# Fitting a nanobody to an FMN-dependent NADH:quinone oxidoreductase

The surface this nanobody covers combines helices, a strand and adjoining loops, and offers aromatic rings alongside polar backbone groups. It belongs to an FMN-dependent NADH:quinone oxidoreductase from the PVC group of bacteria.

Target sequence: MNVLRVIANPKPVEQSASLKIEAAFMAALQQKHPDAQVTTINVFQDDVPQLDALLLPAFFGAPPANAEIERRRDRQRELLAMFLAADLVVIASPVWNFNGPPQLKAFIDAIMVAGKTFKYTANGPIGLVPEKKVVVCYASGMLYDHGQPPQQTLTPMLTTQLGFMGITNVTLIGAQGQGAGREKAAATLAAAIEKAQAAAAQF

Starting nanobody: QLQLVESGGGLVQAGGSMRLSCAASGSIAGNAMGWHRQAPGKQRELVAAILDDDTDYDDSVKGRFTISRDNTKNTVYLQMNSLKVEDTAVYYCARLPPFPFGETYWGQGTQVTVSS

A model of the two together, with the target as the first chain:
């Protein structure tokens, strides 16, 4: 089993609910699958290029304007190759201002590629990687989704993007309300950790 | 600014053949390219797409039409064989969007008229 971890939280694990949930999932997963090959991308520590005016044409297949643009395009291709090689992708992300960090979006931009993760057909675009599985471990300070439309947009964004690439096996594990007092935060996190451990048994 | 110019259209008898060409003002390597057609009163539809060597066709033209490209000339072709009256349309070359639901860049179109 090839597992790709996408760490989209800059804090140490002891200070981050999303990273604690992801760590609990990974511990249980590796206990069940001791031979799992794990690759990690930390979007805050590793080179994850952002699309800009110079990189965008090269991403679309134009010759790079210079060696620096070529290096950034090649790095995006490496990120795509890591994603394509994975059977399971585990994303850890906070909710910042209703969504994820921009560095997570830069990773998403690197993997949504015509001919690799989706393609055009006469009947519209289709996803090319329907066999992949994704787990999203997330946390927020606010409590969003109690019987109302979610105010946070991280998980709807990810499920839309993943679904476009054909990925419908998406498990969402969230600890909301981390800023709502010590007892509430601990209870929500403990419930998310139990859910993460139970979810790992299904892979 | 990428420009696409189609040529090769005209009048042809049913059962005949015709080859369309699309000249791009810049590199098309690595881009998904397509041929669309629009018959009078109908919506524009994708009939063939190509990315590198991977091709896709609408069922109505499969086996009769062949899309190809020459990246050294920045040109895309559509070989149309066994033409039917129903193939009568304006044919448009397009660069398909690199982002999902992004902007499609269109040529001006070339008329293909198939007579019985």
């Amino acid at each position: 089993m090839n597992v790709l971890r996408v760490i989209a939280n800059p804090k140490p694990v002891e200070q981050s609910a999303s990273l604690k949930i992801e760590a609990a999932f990974m511990a249980a997963l590796q206990q069940k699958h001791p031979d799992a090959q794990v690759t990690t991308i930390n979007v805050f520590q590793d080179d994850v290029p952002q699309l800009d005016a110079l990189l965008l044409p090269a991403f679309f297949g134009a010759p790079p304007a210079n060696a620096e643009i070529e290096r950034r395009r090649d790095r995006q291709r490496e990120l795509l190759a890591m994603f394509l090689a994975a059977d399971l992708v585990v994303i850890a992300s906070p909710v910042w201002n209703f969504n994820g960090p921009p560095q997570l979006k830069a990773f998403i931009d690197a993997i949504m590629v015509a001919g690799k993760t989706f393609k055009y057909t006469a009947n519209g675009p289709i996803g090319l990687v329907p066999e992949k599985k994704v787990v999203v471990c997330y946390a927020s300070g606010m409590l969003y989704d109690h019987g109302q439309p979610p105010q946070q947009t991280l998980t709807p964004m990810l499920t839309t993007q993943l679904g476009f690439m054909g990925i419908t096996n998406v498990t969402l594990i969230g600890a909301q309300g981390q800023g709502a007092g010590r007892e509430k935060a601990a209870a929500t996190l403990a419930a998310a950790i139990e859910k993460a451990q139970a979810a790992a048994a299904q892979f | 600014q990428l420009q696409l110019v189609e040529s090769g259209g005209g009048l042809v008898q049913a059962g005949g053949s015709m080859r369309l060409s699309c000249a791009a003002s810049g590199s098309i390597a690595g881009n998904a390219m397509g041929w669309h057609r629009q018959a009078p009163g109908k919506q524009r539809e994708l009939v063939a797409a190509i990315l590198d060597d991977d091709t896709d066709y609408d069922d109505s033209v499969k086996g009769r039409f062949t899309i190809s490209r020459d990246n050294t000339k920045n040109t895309v072709y559509l070989q149309m064989n066994s033409l039917k009256v129903e193939d009568t349309a304006v044919y448009y070359c397009a660069r398909l969007p690199p982002f999902p639901f992004g902007e499609t860049y269109w040529g001006q179109g070339t008329q293909v008229t198939v007579s019985s």

All structures and binding effects here are computed, not measured. Residues are numbered sequentially along each chain, without an antibody numbering scheme. Each variant is built from and compared with the template, the best design so far. CDR1, CDR2 and CDR3 are the nanobody's binding loops.

## Phenylalanine 99 to arginine

Q: The binder's Phe99, in CDR3, rests against target Leu51, Leu56, Phe59 and Phe60. True or false: arginine here would outperform the template.

A: True, by a wide predicted margin, and this variant becomes the template. Arg99 keeps both phenylalanine contacts, reaches target Val113 and hydrogen bonds to the backbone of target Asp109. Binder Arg95 replaces Asn31 in bonding to target Phe60, while binder Pro98 and Pro100 gain contacts with target Ala114 and Met112, respectively. Arginine probably suits this site because its stem packs against rings while its tip reaches backbone oxygens.

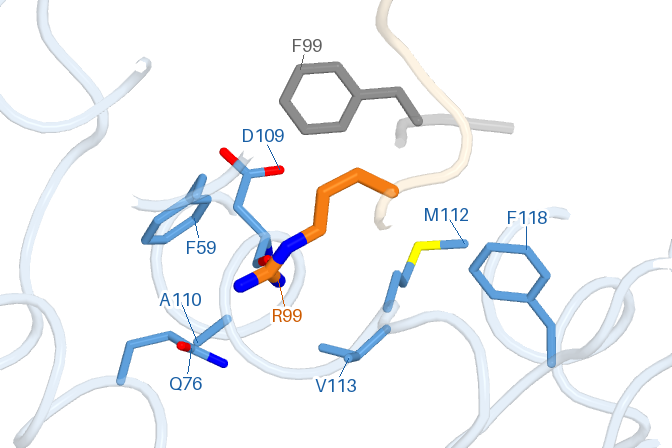
Phenylalanine 99 (gray) to arginine (orange), with target residues including Phe59, Asp109 and Val113 in blue. Here and below, any dashes link polar atoms that lie close in one sampled model; only those that persist from model to model count as bonds in the text.

## Alanine 32 to threonine

Q: The binder's Ala32, in CDR1, touches target Tyr120. Does threonine represent an improvement?

A: Yes, a predicted improvement, and the change is carried forward. Thr32 touches the same tyrosine, while binder Leu51 eases away from target Ala114. The larger side chain may fill the space beside the ring better.

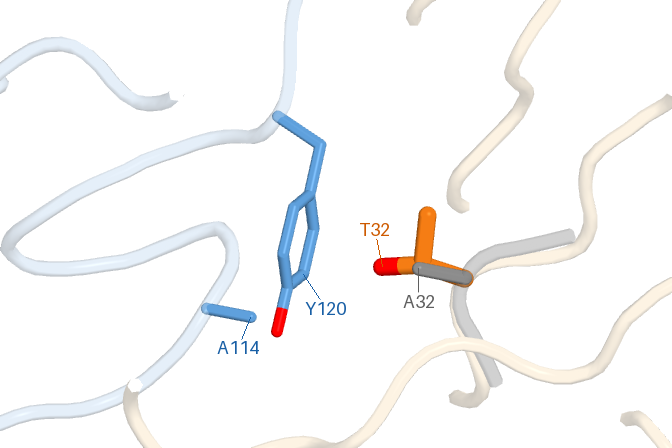
Alanine 32 to threonine, with target Ala114 and Tyr120.

## Arginine 99 to phenylalanine

Q: The binder's Arg99 now lies against target Phe59 and Phe60 and bonds to the backbone of Phe59, Asp109 and Ala110. Does returning to phenylalanine hurt binding?

A: Yes, predicted binding suffers, so arginine stays. The ring recovers its hydrophobic contacts but cannot make those side-chain hydrogen bonds, which suggests they are worth more than the extra packing.

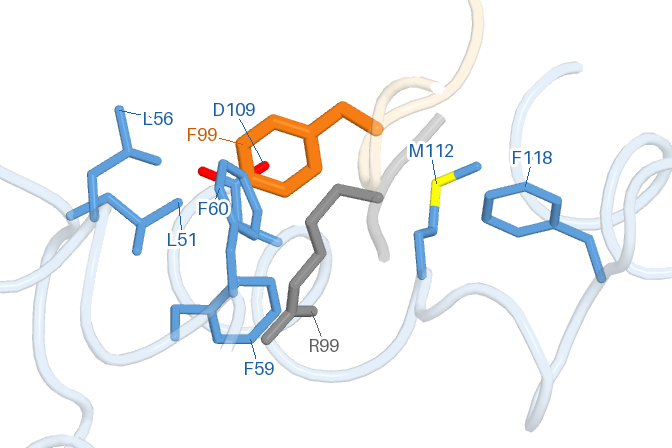
Arginine 99 to phenylalanine, with target Leu51, Leu56, Phe59 and Phe60.

## Proline 97 to leucine and proline 100 to glutamine

Q: In CDR3, Pro97 meets target Tyr120 through packing and a backbone hydrogen bond, and Pro100 nestles against target Met112, Phe118 and Phe164. Could leucine and glutamine, respectively, cost the binder some grip?

A: Yes, the predicted grip loosens greatly, and neither change is kept. No reliable bound arrangement emerges. Losing the prolines may make the loop too flexible, but their effects cannot be separated here.

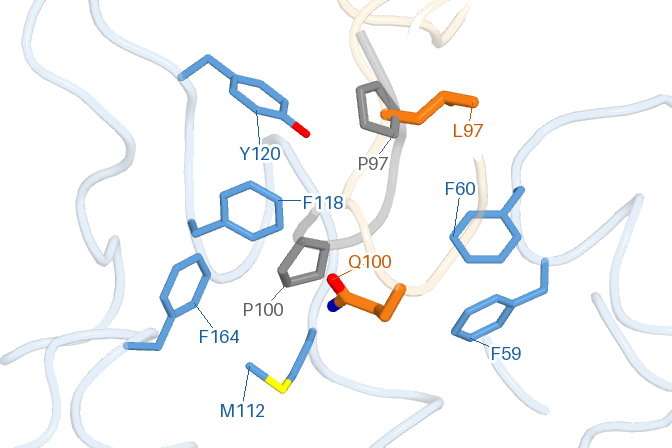
Proline 97 to leucine and proline 100 to glutamine, laid onto the template's pose beside target Phe118, Tyr120 and Phe164.

## Proline 97 to leucine

Q: True or false: changing only the binder's Pro97, beside target Tyr120, to leucine would outperform the template.

A: False, it is predicted to underperform badly, again without a dependable placement. This change is damaging even with Pro100 intact. Since leucine is also hydrophobic, proline's shape and backbone restraint are probably what matter.

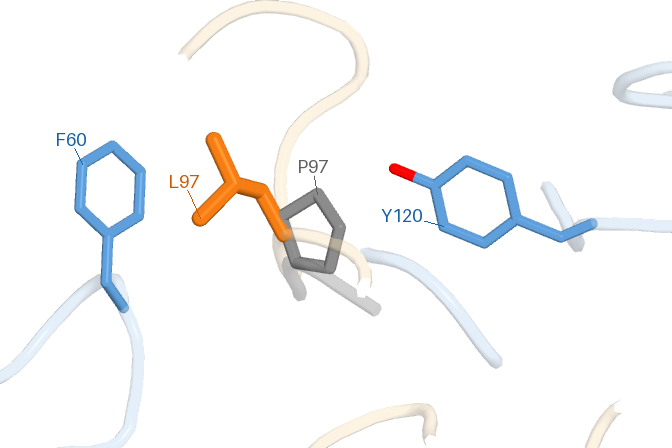
Proline 97 to leucine, with target Phe60 and Tyr120.

## Leucine 96 to aspartate

Q: The binder's Leu96, in CDR3, also leans on target Tyr120. Is aspartate an improvement?

A: No, a large predicted regression. Asp96 still touches the tyrosine, but binder Pro97 stops packing against it, and new contacts from binder Leu46 and Phe101 do not compensate. A likely cost is stripping water from a charged group beside the ring.

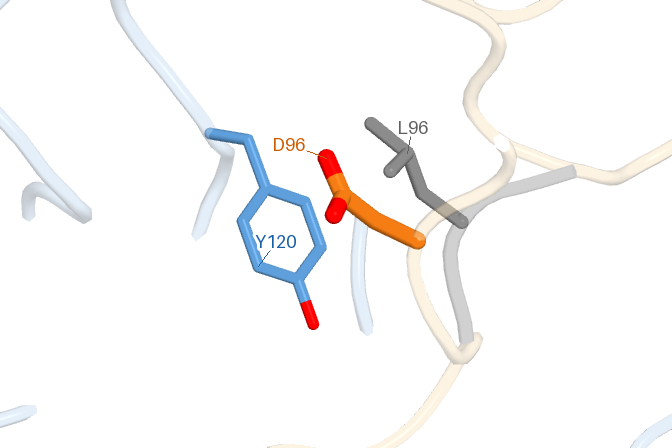
Leucine 96 to aspartate, with target Tyr120.

## Aspartate 56 to leucine and leucine 96 to valine

Q: The binder's Asp56, in CDR2, touches target Thr121 and bonds to the backbone of Ala122, while binder Leu96 meets target Tyr120. Does leucine at 56 with valine at 96 hurt binding?

A: Yes, predicted binding suffers severely, and the complex is too uncertain to read contacts from. Leucine cannot make aspartate's hydrogen bond and valine has a shorter reach, so either or both could be responsible.

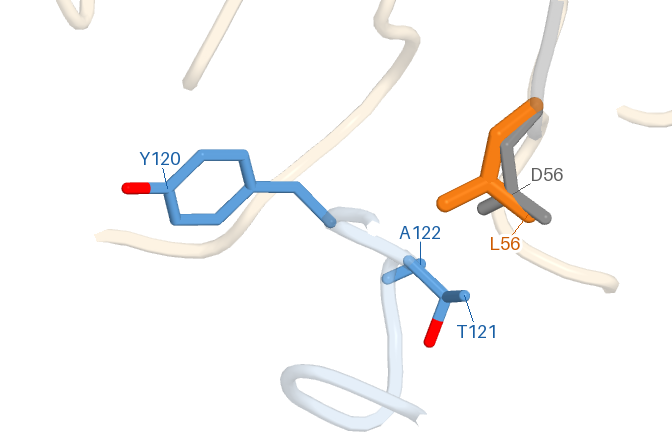
Aspartate 56 to leucine, laid onto the template's pose beside target Tyr120, Thr121 and Ala122.

## Threonine 32 to valine and arginine 99 to leucine

Q: The binder's Thr32 touches target Tyr120, and its Arg99 bonds to the target backbone at Phe59, Asp109 and Ala110. Could valine at 32 with leucine at 99 weaken the grip?

A: Yes, the modelled grip loosens sharply. Val32 keeps the tyrosine contact, but Leu99 touches only target Phe59. The missing arginine bonds are the likelier cause, although valine's share is unknown.

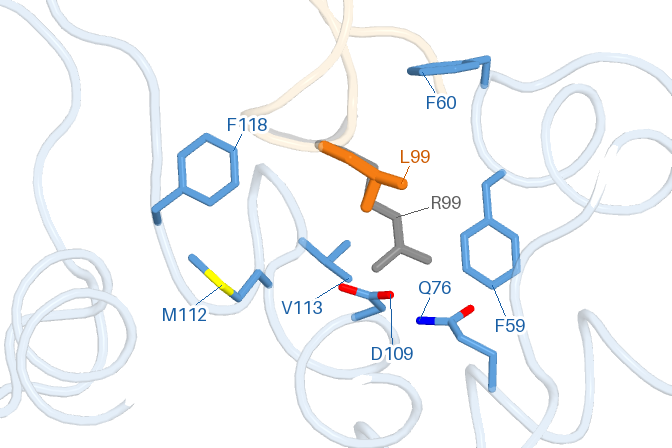
Arginine 99 to leucine, with target Phe59, Phe60 and Asp109.

## Proline 97 to glutamate

Q: The binder's Pro97 sits against target Tyr120. True or false: glutamate there would outperform the template.

A: False, it falls far short in the prediction and finds no convincing position on the target. A charged replacement fares poorly just as a hydrophobic one does, again pointing to proline's geometry.

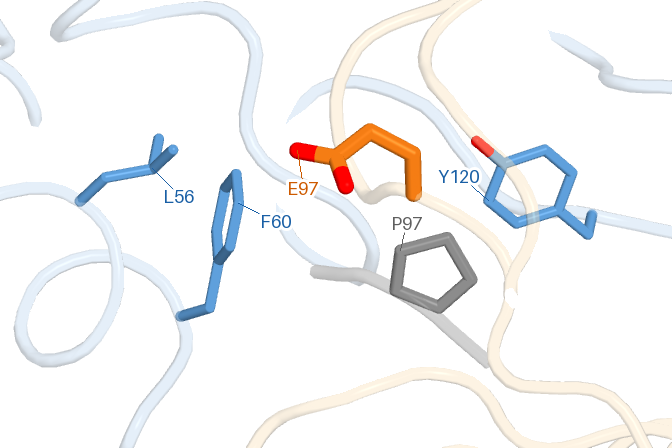
Proline 97 to glutamate, with target Leu56, Phe60 and Tyr120.

## Threonine 32 to phenylalanine and leucine 96 to tryptophan

Q: The binder's Thr32 and Leu96 both contact target Tyr120. Do phenylalanine at 32 and tryptophan at 96 improve binding?

A: No, the computed result is a steep regression, with no trustworthy complex. Two bulky rings may overcrowd the tyrosine, though neither change is tested alone.

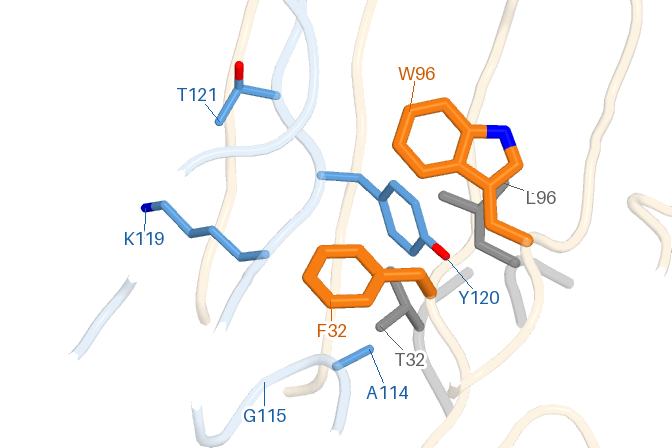
Threonine 32 to phenylalanine and leucine 96 to tryptophan, with target Ala114, Lys119 and Tyr120.

## Leucine 51 to isoleucine and phenylalanine 101 to glycine

Q: The binder's Leu51, in CDR2, grazes target Ala114 and Gly115, and its Phe101, in CDR3, rests on target Phe164. Does isoleucine at 51 with glycine at 101 hurt binding?

A: No, the pair is predicted to help, and both enter the template. Ile51 settles against target Gly115, while Gly101 only brushes target Phe60. Isoleucine may fit more snugly, or glycine may relax CDR3, but neither can take the credit alone.

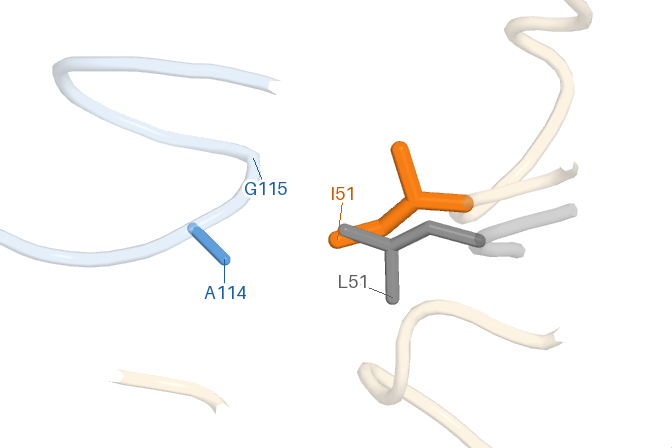
Leucine 51 to isoleucine, with target Ala114 and Gly115.

## Threonine 32 to valine and proline 97 to tryptophan

Q: The binder's Thr32 and Pro97 both border target Tyr120. Could valine at 32 with tryptophan at 97 cost some grip?

A: Yes, the predicted grip is far weaker, and the binder's placement is unclear. Valine is about threonine's size, so suspicion falls mainly on losing the proline.

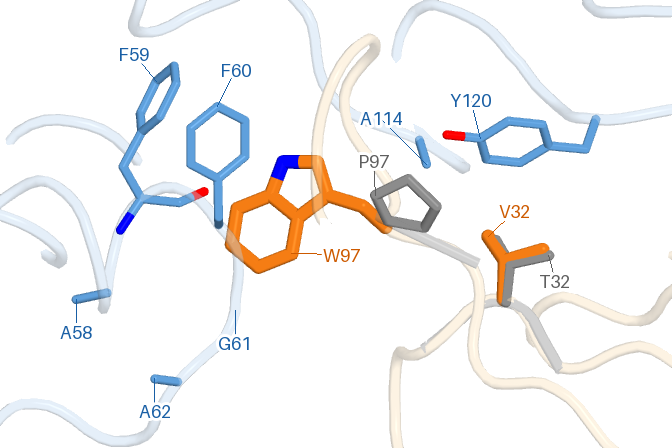
Threonine 32 to valine and proline 97 to tryptophan, laid onto the template's pose beside target Phe60, Ala114 and Tyr120.

## Isoleucine 51 to valine

Q: The binder's Ile51 lies against target Gly115. True or false: valine would outperform it.

A: False, the two roughly tie in the prediction, and isoleucine stays. Val51 keeps the same contact, so the extra carbon seems to add little.

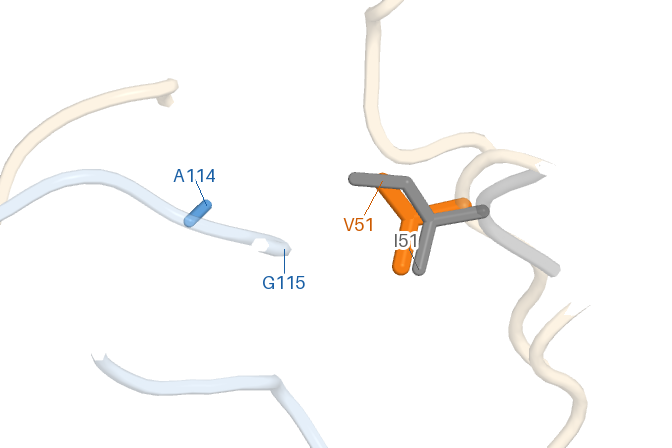
Isoleucine 51 to valine, with target Ala114 and Gly115.

## Aspartate 56 to isoleucine

Q: The binder's Asp56 contacts target Thr121 and bonds to the backbone of Ala122. Does isoleucine represent an improvement?

A: No, a major predicted regression. Ile56 trades those contacts for packing against target Lys119, and binder Asp54 loses its salt bridge to that lysine. A hydrophobic side chain appears to disrupt this polar patch beyond its own position.

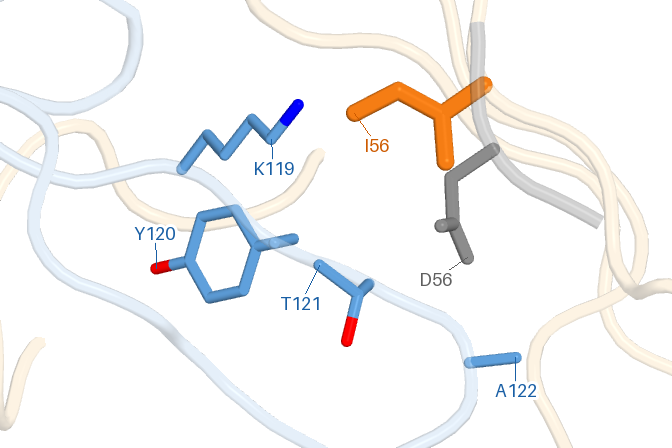
Aspartate 56 to isoleucine, with target Lys119, Thr121 and Ala122.

## Threonine 55 to glutamine

Q: The binder's Thr55, in CDR2, makes only glancing contact with target Lys119. Does glutamine hurt binding?

A: No, the predicted effect is essentially neutral, and the template stands. Gln55 makes no lasting target contact, so it probably faces solvent.

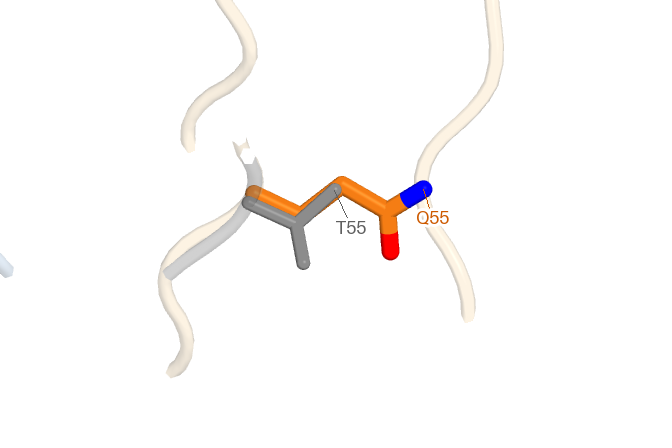
Threonine 55 to glutamine, with no target residue near enough to draw.

## Threonine 55 to glutamate

Q: Could changing the same binder threonine, at the fringe of target Lys119, to glutamate loosen the grip?

A: No, the modelled grip stays about as before, and threonine remains. Glu55 forms no stable contact with the target. An opposite charge in the neighborhood does not guarantee a salt bridge.

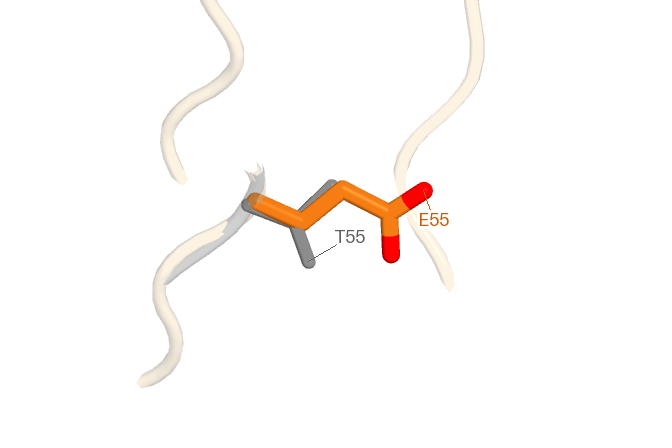
Threonine 55 to glutamate, with no target residue within drawing range.

## Glycine 102 to valine

Q: The binder's Gly102, in CDR3, skims target Phe60. True or false: valine here would outperform the template.

A: False, it is predicted to do far worse. Val102 packs against Phe60, and binder Asn31 and Ile51 gain contacts too. However, binder Arg99 loses its packing on Phe60 and its bonds to target Phe59 and Ala110. The added bulk seems to displace more valuable interactions than it creates.

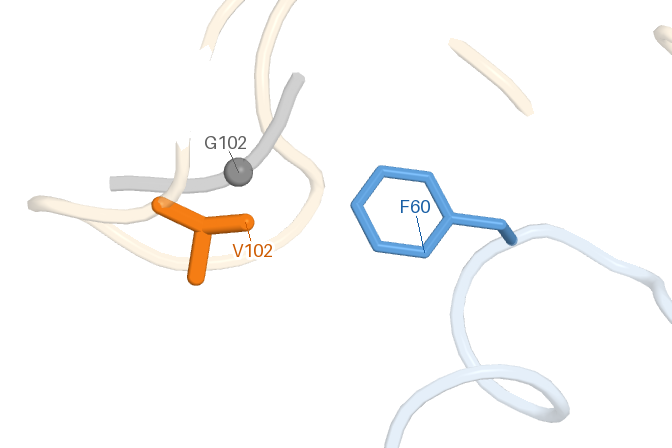
Glycine 102 to valine, with target Phe60.

## Proline 97 to tryptophan

Q: The binder's Pro97 packs against and bonds to target Tyr120. Is tryptophan, with no accompanying change, an improvement?

A: No, predicted binding drops steeply, with no well-defined complex. Tryptophan is therefore damaging without valine at 32, and a large aromatic ring seems no substitute for proline's compact, rigid one.

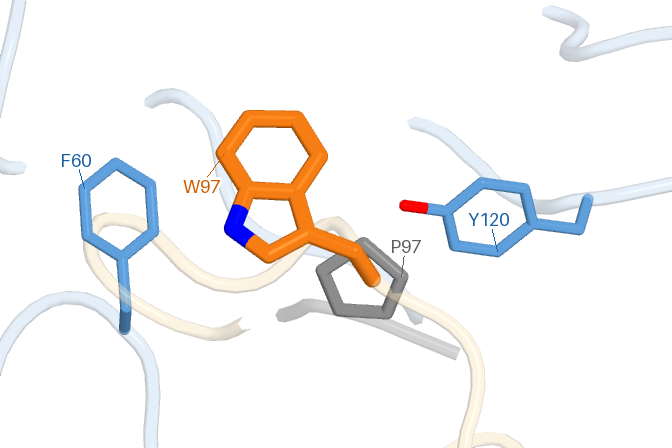
Proline 97 to tryptophan, with target Phe60 and Tyr120.

## What this target wants from a binder

The best design combines alanine 32 to threonine, leucine 51 to isoleucine, phenylalanine 99 to arginine and phenylalanine 101 to glycine. It is predicted to bind far better than the start, with a confidently modelled interface.

Final nanobody: QLQLVESGGGLVQAGGSMRLSCAASGSIAGNTMGWHRQAPGKQRELVAAIIDDDTDYDDSVKGRFTISRDNTKNTVYLQMNSLKVEDTAVYYCARLPPRPGGETYWGQGTQVTVSS

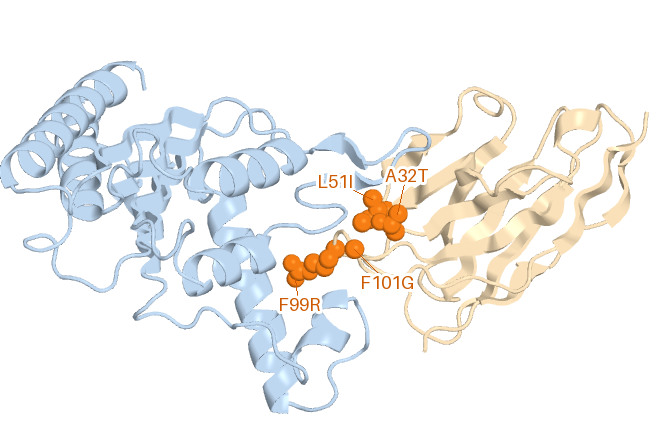
The final complex, with the target pale blue, the binder pale orange and the side chains that differ from the start as orange spheres.

The predictions favor an interface carried by CDR3. Arginine at 99 combines packing against target Phe59 and Phe60 with hydrogen bonds to the target backbone. Around target Tyr120, the preferred binder residues are proline at 97, hydrophobic leucine at 96 and modestly sized threonine at 32. Binder Pro100 covers target Met112, Phe118 and Phe164, though it is never changed alone.

In CDR2, the predictions favor aspartate at 56, bonding to target Ala122 while binder Asp54 pairs with target Lys119. Position 51 accepts isoleucine or valine, and 55 tolerates glutamine or glutamate. In CDR3, the ring at 101 is dispensable, at least alongside Ile51.

The modelled results argue against replacing Pro97, putting a negative charge at 96, making 56 or 99 hydrophobic, enlarging Gly102, or crowding target Tyr120 with large rings.